# A Nanobody Against Importin Alpha-2: Design Review of the Interface

The target is importin subunit alpha-2 from *Enterobius vermicularis*, possibly only one domain of it. Importin alpha proteins are best known as adapters that recognize cargo bound for the nucleus. The site considered here poses a mixed chemical problem. Greasy side chains, several of them aromatic, need to be covered and kept from water, but acidic residues sit among them, and stretches of backbone at the loops offer polar groups that want partners. A good binder has to satisfy both demands on one small surface.

Structures and outcomes alike are computed, not measured: every effect reported below rests on an interface score from a structure prediction model. Whether any of these nanobodies really binds is unknown.

Target sequence: MRSNTARFPKFHFFQEQIDLVLNVHGLMEKMIDLLDDEVTSISALTTIGHVIAGTDEQAQRALDLGILPRLVHFFDSTLLTSRKRRVIGWILSNVAAGTPSQIELLFGTEGILEILFKIANSDERIVRYVRYTFFNILF

Starting nanobody sequence: QVQLQESGGGLVQAGGSLRLSCVASGRTLSGNLLVWFRQAPGKERKFVAAIFKEYKYEAESVKGRFTISRDNAKNTVHLQMNSLKPEDTAVYYCHSIDLSARKGYWGKGTQVTVSS

The two are predicted to dock like this:
Amino acid sequence: MRSNTARFPKFHFFQEQIDLVLNVHGLMEKMIDLLDDEVTSISALTTIGHVIAGTDEQAQRALDLGILPRLVHFFDSTLLTSRKRRVIGWILSNVAAGTPSQIELLFGTEGILEILFKIANSDERIVRYVRYTFFNILF
Amino acid sequence: QVQLQESGGGLVQAGGSLRLSCVASGRTLSGNLLVWFRQAPGKERKFVAAIFKEYKYEAESVKGRFTISRDNAKNTVHLQMNSLKPEDTAVYYCHSIDLSARKGYWGKGTQVTVSS
Repeated sequence: MRSNTARFPKFHFFQEQIDLVLNVHGLMEKMIDLLDDEVTSISALTTIGHVIAGTDEQAQRALDLGILPRLVHFFDSTLLTSRKRRVIGWILSNVAAGTPSQIELLFGTEGILEILFKIANSDERIVRYVRYTFFNILF
Repeated sequence: QVQLQESGGGLVQAGGSLRLSCVASGRTLSGNLLVWFRQAPGKERKFVAAIFKEYKYEAESVKGRFTISRDNAKNTVHLQMNSLKPEDTAVYYCHSIDLSARKGYWGKGTQVTVSS
């Protein structure tokens, strides 16, 4: 049995909703594509985040689609806002709560160290909360 | 038994340079996430720089002045500190994290004092 240790959900998604996103053909890929659009990117980030906050198996399905490099790309974009930065911090902290191989994938993704530590060193009030939680997960 | 030993601290005038080293014994640093933190008196410990494999990042407050590096053959991580400022005064700690074991090891720290 895979561990249920992806553990810091901000919102209450039921398992049925996570499974819907993962099991409808092409829907998860569409969520990733919606990151390119200012209007839909916050909803896309949040949906990806709930999948990552699911079981280790559910998180792995999103990781296999390359969401980590995609989030690195998004972090450098003009679409990044304080709210979206907070959601990205939440997503990354839940990946870090996953299996050893998922943690290795996280830190072995080009650009991830920059993002993690930029979030951790921010003095924004909401991002400060995510920063503190993130360090506690890792140590 | 893992032990981390920092060295290279000391007193230096503003604008000067220091090179910190952290040597591990009893366990390899290879494959670990390596981090430098610093702590000024009465303040919380703050991130300075991190390195994992070929990926590294230095905090924005020190970017361009500090450079993290590792020497796996000598089981050592370094922090090259240039253009030092009085606000860089702190105890500097190295931290080695075995990510798969979720276990970290702290050094004892080395004092860096930058006079104006």

Residue numbers simply count along each chain as shown, so they do not follow the usual antibody schemes.

On the target, the greasy part of the site includes Ile103, Phe107, Leu113, Phe117 and Phe139, with the acids Glu104, Glu110 and Glu114 close by. In the starting model, the binder's CDR2 covers much of this: Ala50 rests on Phe117, Phe52 on Phe107 and Gly108, and Tyr57 on Leu113, Glu114, Phe117 and Lys118, while Lys53 forms a salt bridge with Glu104. Leu33 in CDR1 and Leu99 in CDR3 both reach Phe107. Arg102 in CDR3 hydrogen-bonds to the target backbone at Ala97 and Gly98.

Each variant below is compared with the parent sequence, meaning the best design up to that point.

## A50L

According to the prediction, A50L makes the binder much worse at holding the target. Position 50 is in CDR2, where the parent's small alanine sits against the target's Phe117. With leucine there, the model no longer settles on a reliable placement of the binder, so no new contacts can be read. Leucine is just as nonpolar as alanine but considerably larger, so a likely reason is that this spot has little room for extra bulk. Ala50 stays.

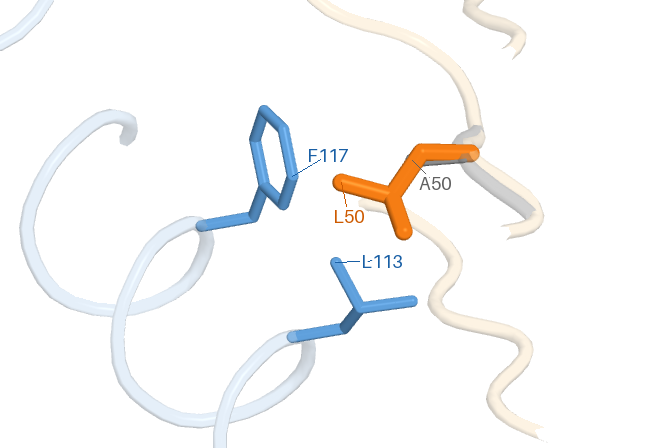
A50L at the binder's CDR2, laid onto the parent's pose, near target residues Leu113 and Phe117; the old side chain is gray, the new one orange and the target's residues blue. The close-ups each come from a single predicted structure, whose polar contacts are dashed; the text counts only contacts that most of the models share.

## F52L

F52L on the binder: predicted binding far down vs. the parent sequence. Phe52, also in CDR2, lies against Phe107 and Gly108 of the target. The leucine variant, too, is left without a trustworthy pose, so its contacts cannot be compared. Leucine keeps the greasy character but gives up the aromatic ring, which suggests that the ring itself matters beside the target's own phenylalanine. Phe52 stays.

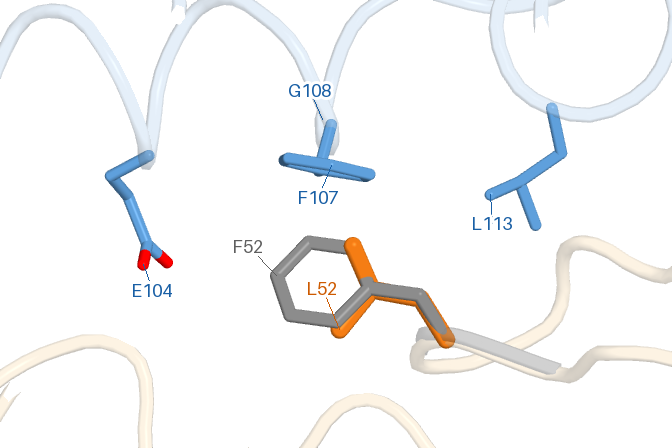
F52L, laid onto the parent's pose, with target residues Glu104, Phe107, Gly108 and Leu113.

## K53R

Let's talk about K53R. It is predicted to help binding to the target, by a plain margin. Lys53 is the CDR2 residue that forms a salt bridge with the target's Glu104. Arginine keeps the positive charge, yet in this variant's model it makes only light contact with Glu104 and Gly108, and the salt bridge is not seen. The contacts therefore do not explain the gain. All that can be said is that a positive charge near an acidic residue remains sensible chemistry. Arg53 is carried forward into the parent sequence.

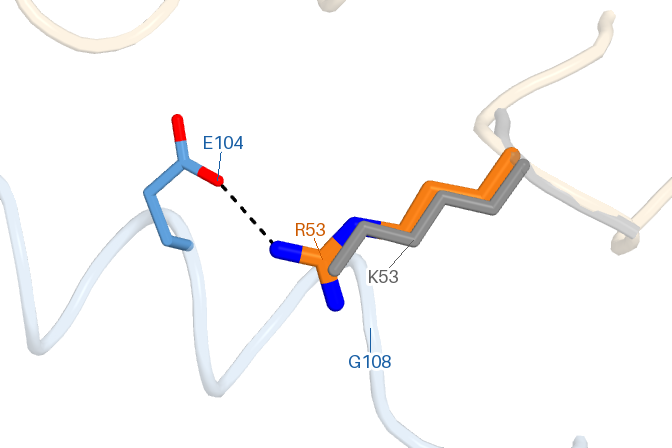
K53R in CDR2, with target residues Glu104 and Gly108.

## Y55N

Per the model, binding after Y55N, relative to the parent sequence, moves clearly upward. In the parent, the CDR2 residue Tyr55 lies against the target's Gly108 and Glu110. Asparagine swaps that broad contact for side-chain hydrogen bonds to the target backbone at Phe107, Gly108 and Thr109. There is a cost elsewhere, as the binder's Phe47 loses its contact with Asn121 and Arg102 loses its contact with Ile103. The likely reason for the net gain is that a small polar side chain suits this exposed stretch of backbone better than a large ring does. Asn55 joins Arg53 in the parent sequence.

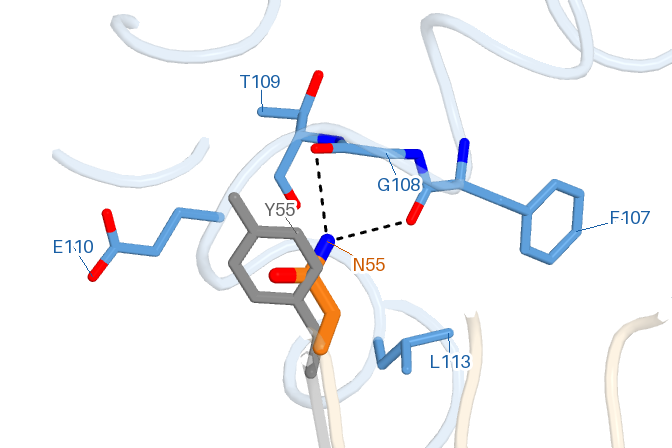
Y55N in CDR2, with target residues Phe107, Gly108, Thr109, Glu110 and Leu113.

## R102K

Binding to the target is what is examined for the R102K variant, and the predicted result is rough parity with the parent sequence. Arg102, in CDR3, hydrogen-bonds through its side chain to the target backbone at Ala97 and Gly98. Lysine makes no such bonds in the model and has only light contact with Ala96, Ala97, Ile103 and Ile137. Losing the hydrogen bonds appears affordable here, perhaps because lysine is also long and positively charged. With no gain to bank, Arg102 stays.

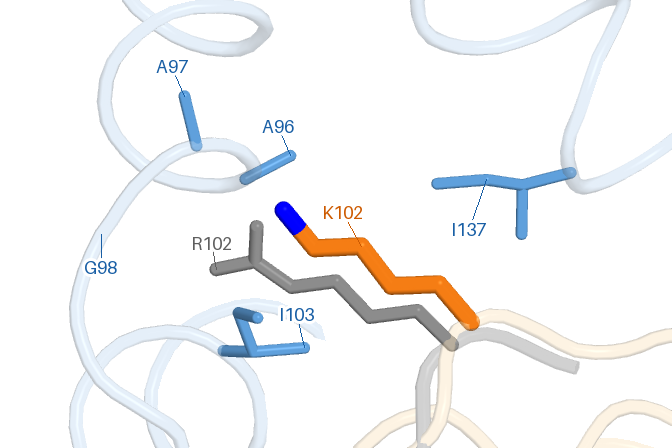
R102K in CDR3, with target residues Ala96, Ala97, Gly98, Ile103 and Ile137.

## Y57K

The outcome of Y57K for engagement of the target is a large predicted loss. Tyr57 sits in CDR2 and covers the target's Leu113, Glu114 and Phe117. Lysine still touches Leu113 and Glu114 but no longer reaches Phe117 in a steady way. Arg102 picks up a contact with Ile103, which does not make up the difference. On paper a positive charge next to Glu114 looks attractive. The prediction suggests instead that the aromatic ring, and its cover over Phe117, is worth more. Tyr57 stays.

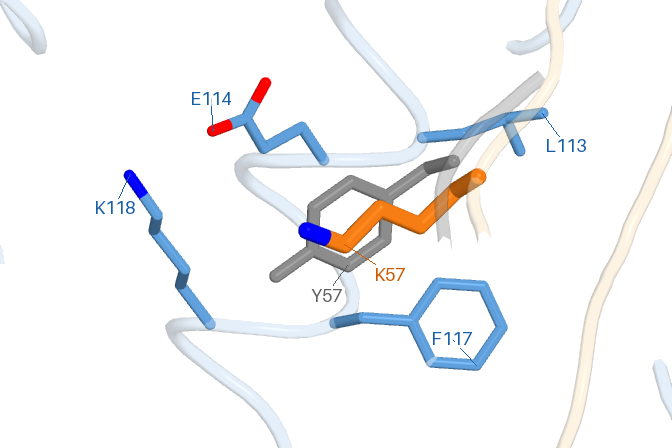
Y57K in CDR2, with target residues Leu113, Glu114, Phe117 and Lys118.

## N55V

According to the prediction, N55V makes the binder much worse at holding the target. This variant returns to position 55, where the parent now has asparagine hydrogen-bonded to the backbone of the target's Phe107, Gly108 and Thr109. Valine is of similar size but nonpolar, so its side chain cannot form those bonds, and it rests against Leu113 instead. The loss is consistent with the hydrogen bonds being what makes asparagine useful here, and one greasy contact does not replace them. Asn55 stays.

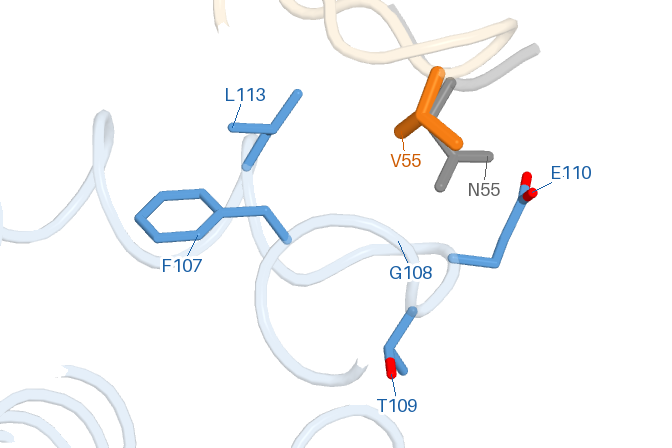
N55V in CDR2, with target residues Phe107, Gly108, Thr109, Glu110 and Leu113.

## R102T

R102T on the binder: predicted binding down vs. the parent sequence, a plain loss though not among the largest. As before, the parent's Arg102 hydrogen-bonds to the target backbone at Ala97 and Gly98. Threonine is much shorter and uncharged, and it manages only a faint contact with Ile137. Trp106 of the binder gains a contact with Phe139, but that does not rescue the variant. Since lysine also lacks the hydrogen bonds yet holds level, the better inference is that position 102 wants length, positive charge or both. Arg102 stays.

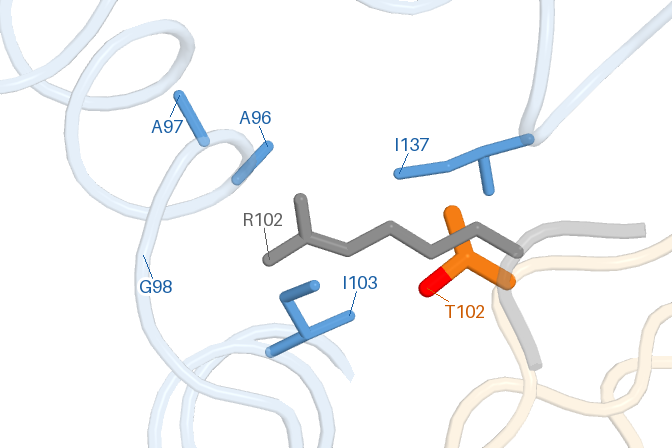
R102T in CDR3, with target residues Ala96, Ala97, Gly98, Ile103 and Ile137.

## Y57R

Let's talk about Y57R. It is predicted to hurt binding to the target badly. The pattern matches that of lysine at the same CDR2 position: arginine keeps contact with the target's Leu113 and Glu114, while the tyrosine's contact with Phe117 disappears. Arginine is larger than lysine and carries the same charge, so neither extra size nor attraction to Glu114 seems able to stand in for the aromatic ring. Tyr57 stays.

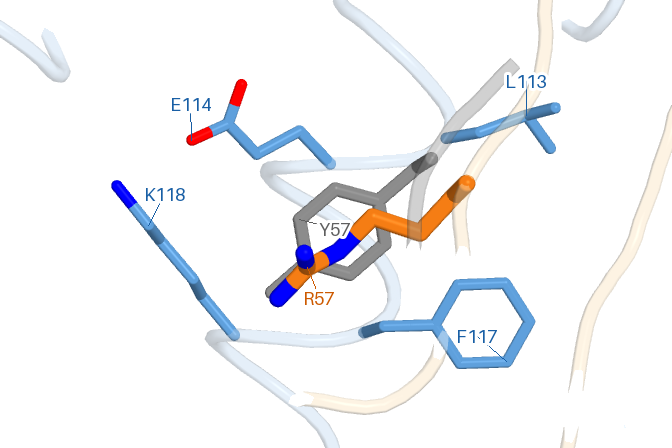
Y57R in CDR2, with target residues Leu113, Glu114, Phe117 and Lys118.

## L33Y

Per the model, binding after L33Y, relative to the parent sequence, moves sharply downward. Leu33 belongs to CDR1 and rests on the target's Phe107. With tyrosine in its place, the model finds no dependable arrangement of the two proteins, so the new contacts remain unknown. Tyrosine is bulkier than leucine and brings a polar hydroxyl, and either could be unwelcome at this greasy contact. Leu33 stays.

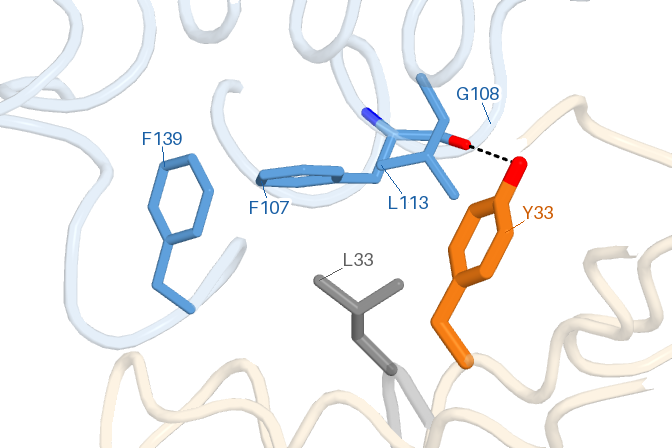
L33Y in CDR1, with target residues Phe107, Gly108, Leu113 and Phe139.

## H95N

Binding to the target is what is examined for the H95N variant, and the predicted result is near parity with the parent sequence. His95 is at the start of CDR3. It touches Phe139 in the starting model but has no lasting contact with the target in the current parent, and Asn95 has none either. Small shifts appear elsewhere: Ser100 now meets Pro100 of the target, and Arg102 meets Thr5. A residue that hardly engages the target can plausibly be exchanged at little cost. His95 stays.

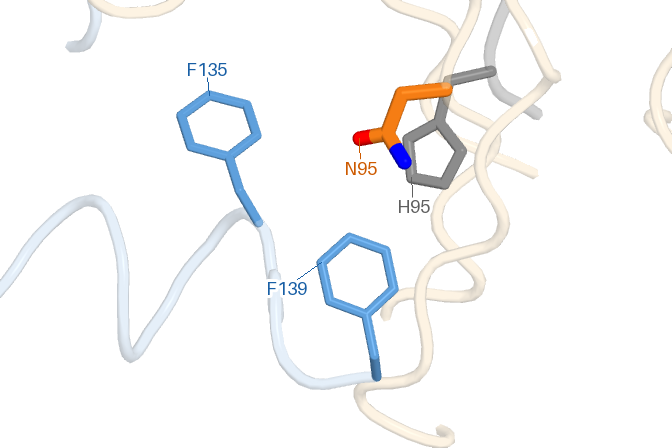
H95N in CDR3, with target residues Phe135 and Phe139.

## S100R

The outcome of S100R for engagement of the target is a plain predicted improvement. In the parent, the CDR3 residue Ser100 has only a glancing contact with the target's Pro100. Arginine settles against both Pro100 and Glu104 and forms a salt bridge with Glu104. Arg102 also regains its contact with Ile103. The likely reason is simple: a short side chain that did little is replaced by a long, positively charged one within reach of an acid. Arg100 is carried forward, alongside Arg53 and Asn55.

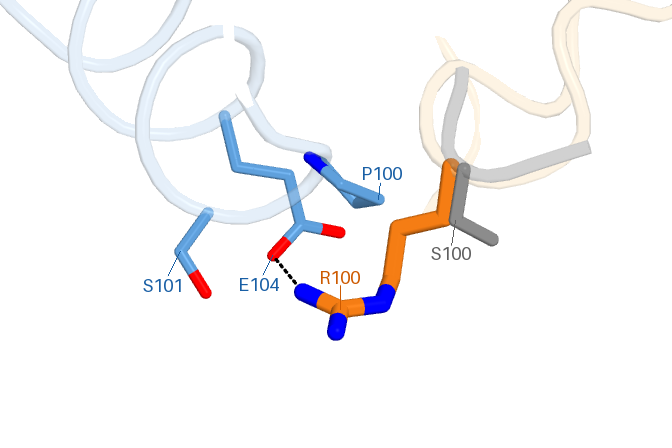
S100R in CDR3, with target residues Pro100, Ser101 and Glu104.

## F52H

According to the prediction, F52H makes the binder worse at holding the target. In the current parent, Phe52 covers Glu104, Phe107 and Gly108. Histidine keeps a contact with Phe107 and adds a side-chain hydrogen bond to that residue's backbone, but it gives up the contacts with Glu104 and Gly108. Tyr57 gains a contact with Lys118. Histidine is aromatic but smaller and more polar than phenylalanine, so this spot seems to want a ring that is also fully greasy. Phe52 stays.

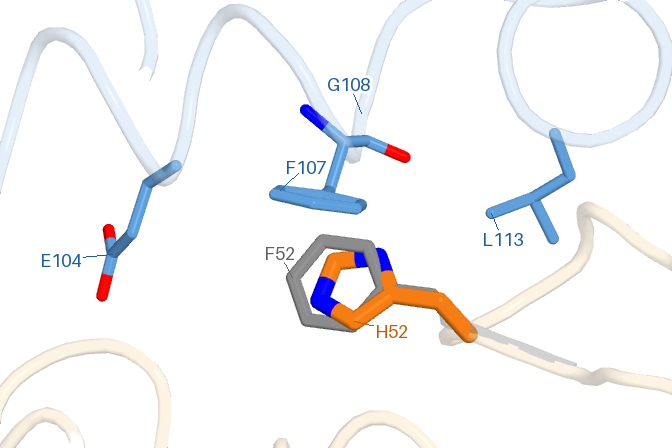
F52H in CDR2, with target residues Glu104, Phe107, Gly108 and Leu113.

## L99V

L99V on the binder: predicted binding about flat vs. the parent sequence. Leu99, in CDR3, rests on the target's Ile103 and Phe107, and Val99 touches the same two residues. Valine is slightly smaller but equally nonpolar, which fits the lack of change. Leu99 stays.

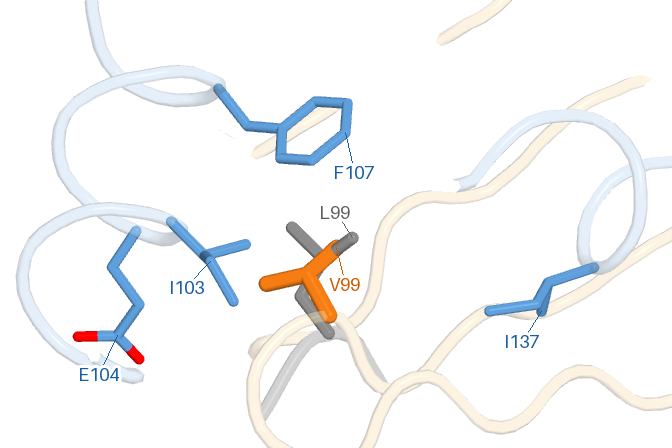
L99V in CDR3, with target residues Ile103, Glu104, Phe107 and Ile137.

## I51V

Let's talk about I51V. It is not predicted to change binding to the target appreciably. Ile51 is a CDR2 residue with only a marginal contact with the target's Leu113, and valine has the same. Trimming a little bulk from a side chain this peripheral would be expected to matter little. Ile51 stays.

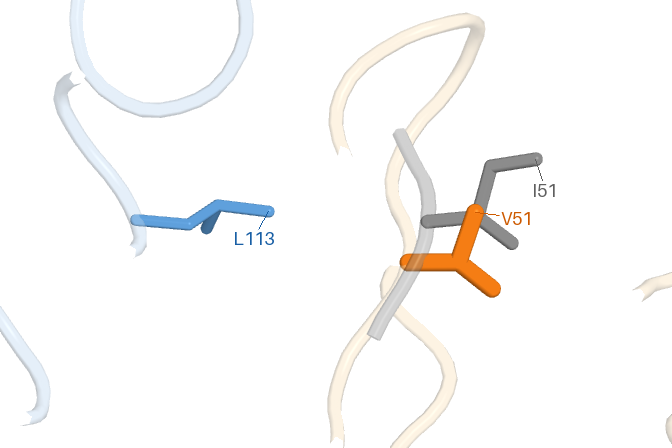
I51V in CDR2, with target residue Leu113.

## L29I

Per the model, binding after L29I, relative to the parent sequence, moves neither up nor down to any real degree. Leu29 is in CDR1 and has no lasting contact with the target, and the same is true of isoleucine. The two side chains are also equal in size and greasiness, so there is little reason to expect a shift. Leu29 stays.

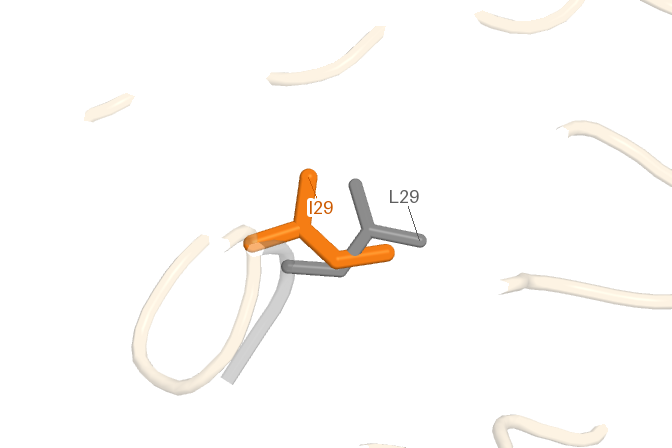
L29I in CDR1, where no target residue is close enough to be drawn.

## The resulting design

The best design is the starting nanobody with K53R + Y55N + S100R. It is predicted to bind far better than the start, though its modelled interface earns only moderate confidence.

Final nanobody sequence: QVQLQESGGGLVQAGGSLRLSCVASGRTLSGNLLVWFRQAPGKERKFVAAIFRENKYEAESVKGRFTISRDNAKNTVHLQMNSLKPEDTAVYYCHSIDLRARKGYWGKGTQVTVSS

In this model, Arg53 does form a salt bridge with Glu104, as does Arg100, so two positive charges from the binder meet one acid on the target. Asn55 keeps its hydrogen bonds to the backbone of Phe107, Gly108 and Thr109.

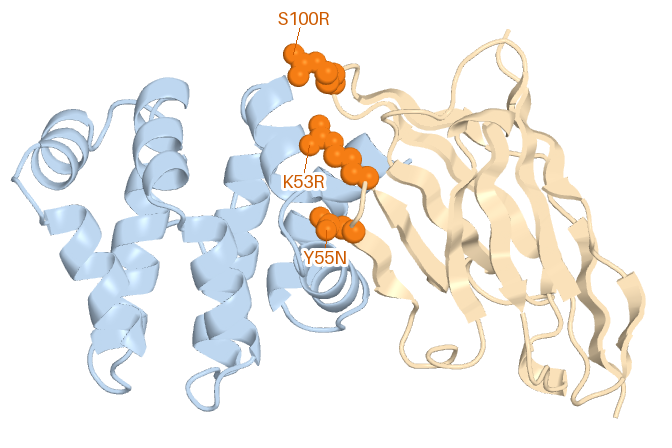
The whole final complex, with the target in pale blue, the binder in pale orange, and the side chains that differ from the start as orange spheres.

## What this target wants from a binder

The predictions favor a greasy, well-fitted core ringed by a few well-placed polar groups. In the core, position 52 calls for phenylalanine: leucine lacks the ring, histidine is too polar, and both lose. Position 57 wants tyrosine over Leu113 and Phe117, and positive charge is no substitute there, even beside Glu114. Positions 33 and 50 favor the leucine and alanine already present, and the larger residues tried at each are best avoided.

Around the core, Glu104 is the acid to aim for. Arginine at position 100 is favored, with a clear salt bridge to account for it. Arginine at position 53 is favored over lysine as well, but the reason remains open. Position 55 suits asparagine, which can bond to the exposed backbone; tyrosine and valine both do worse than it does. Position 102 accepts arginine or lysine but not short, uncharged threonine.

Positions 29, 51, 95 and 99 tolerate the mild exchanges tried, so they offer freedom more than gain. One feature still stands out for attention: the binder's Glu60 lies close to the target's Glu114, a pairing of like charges that none of these variants tests.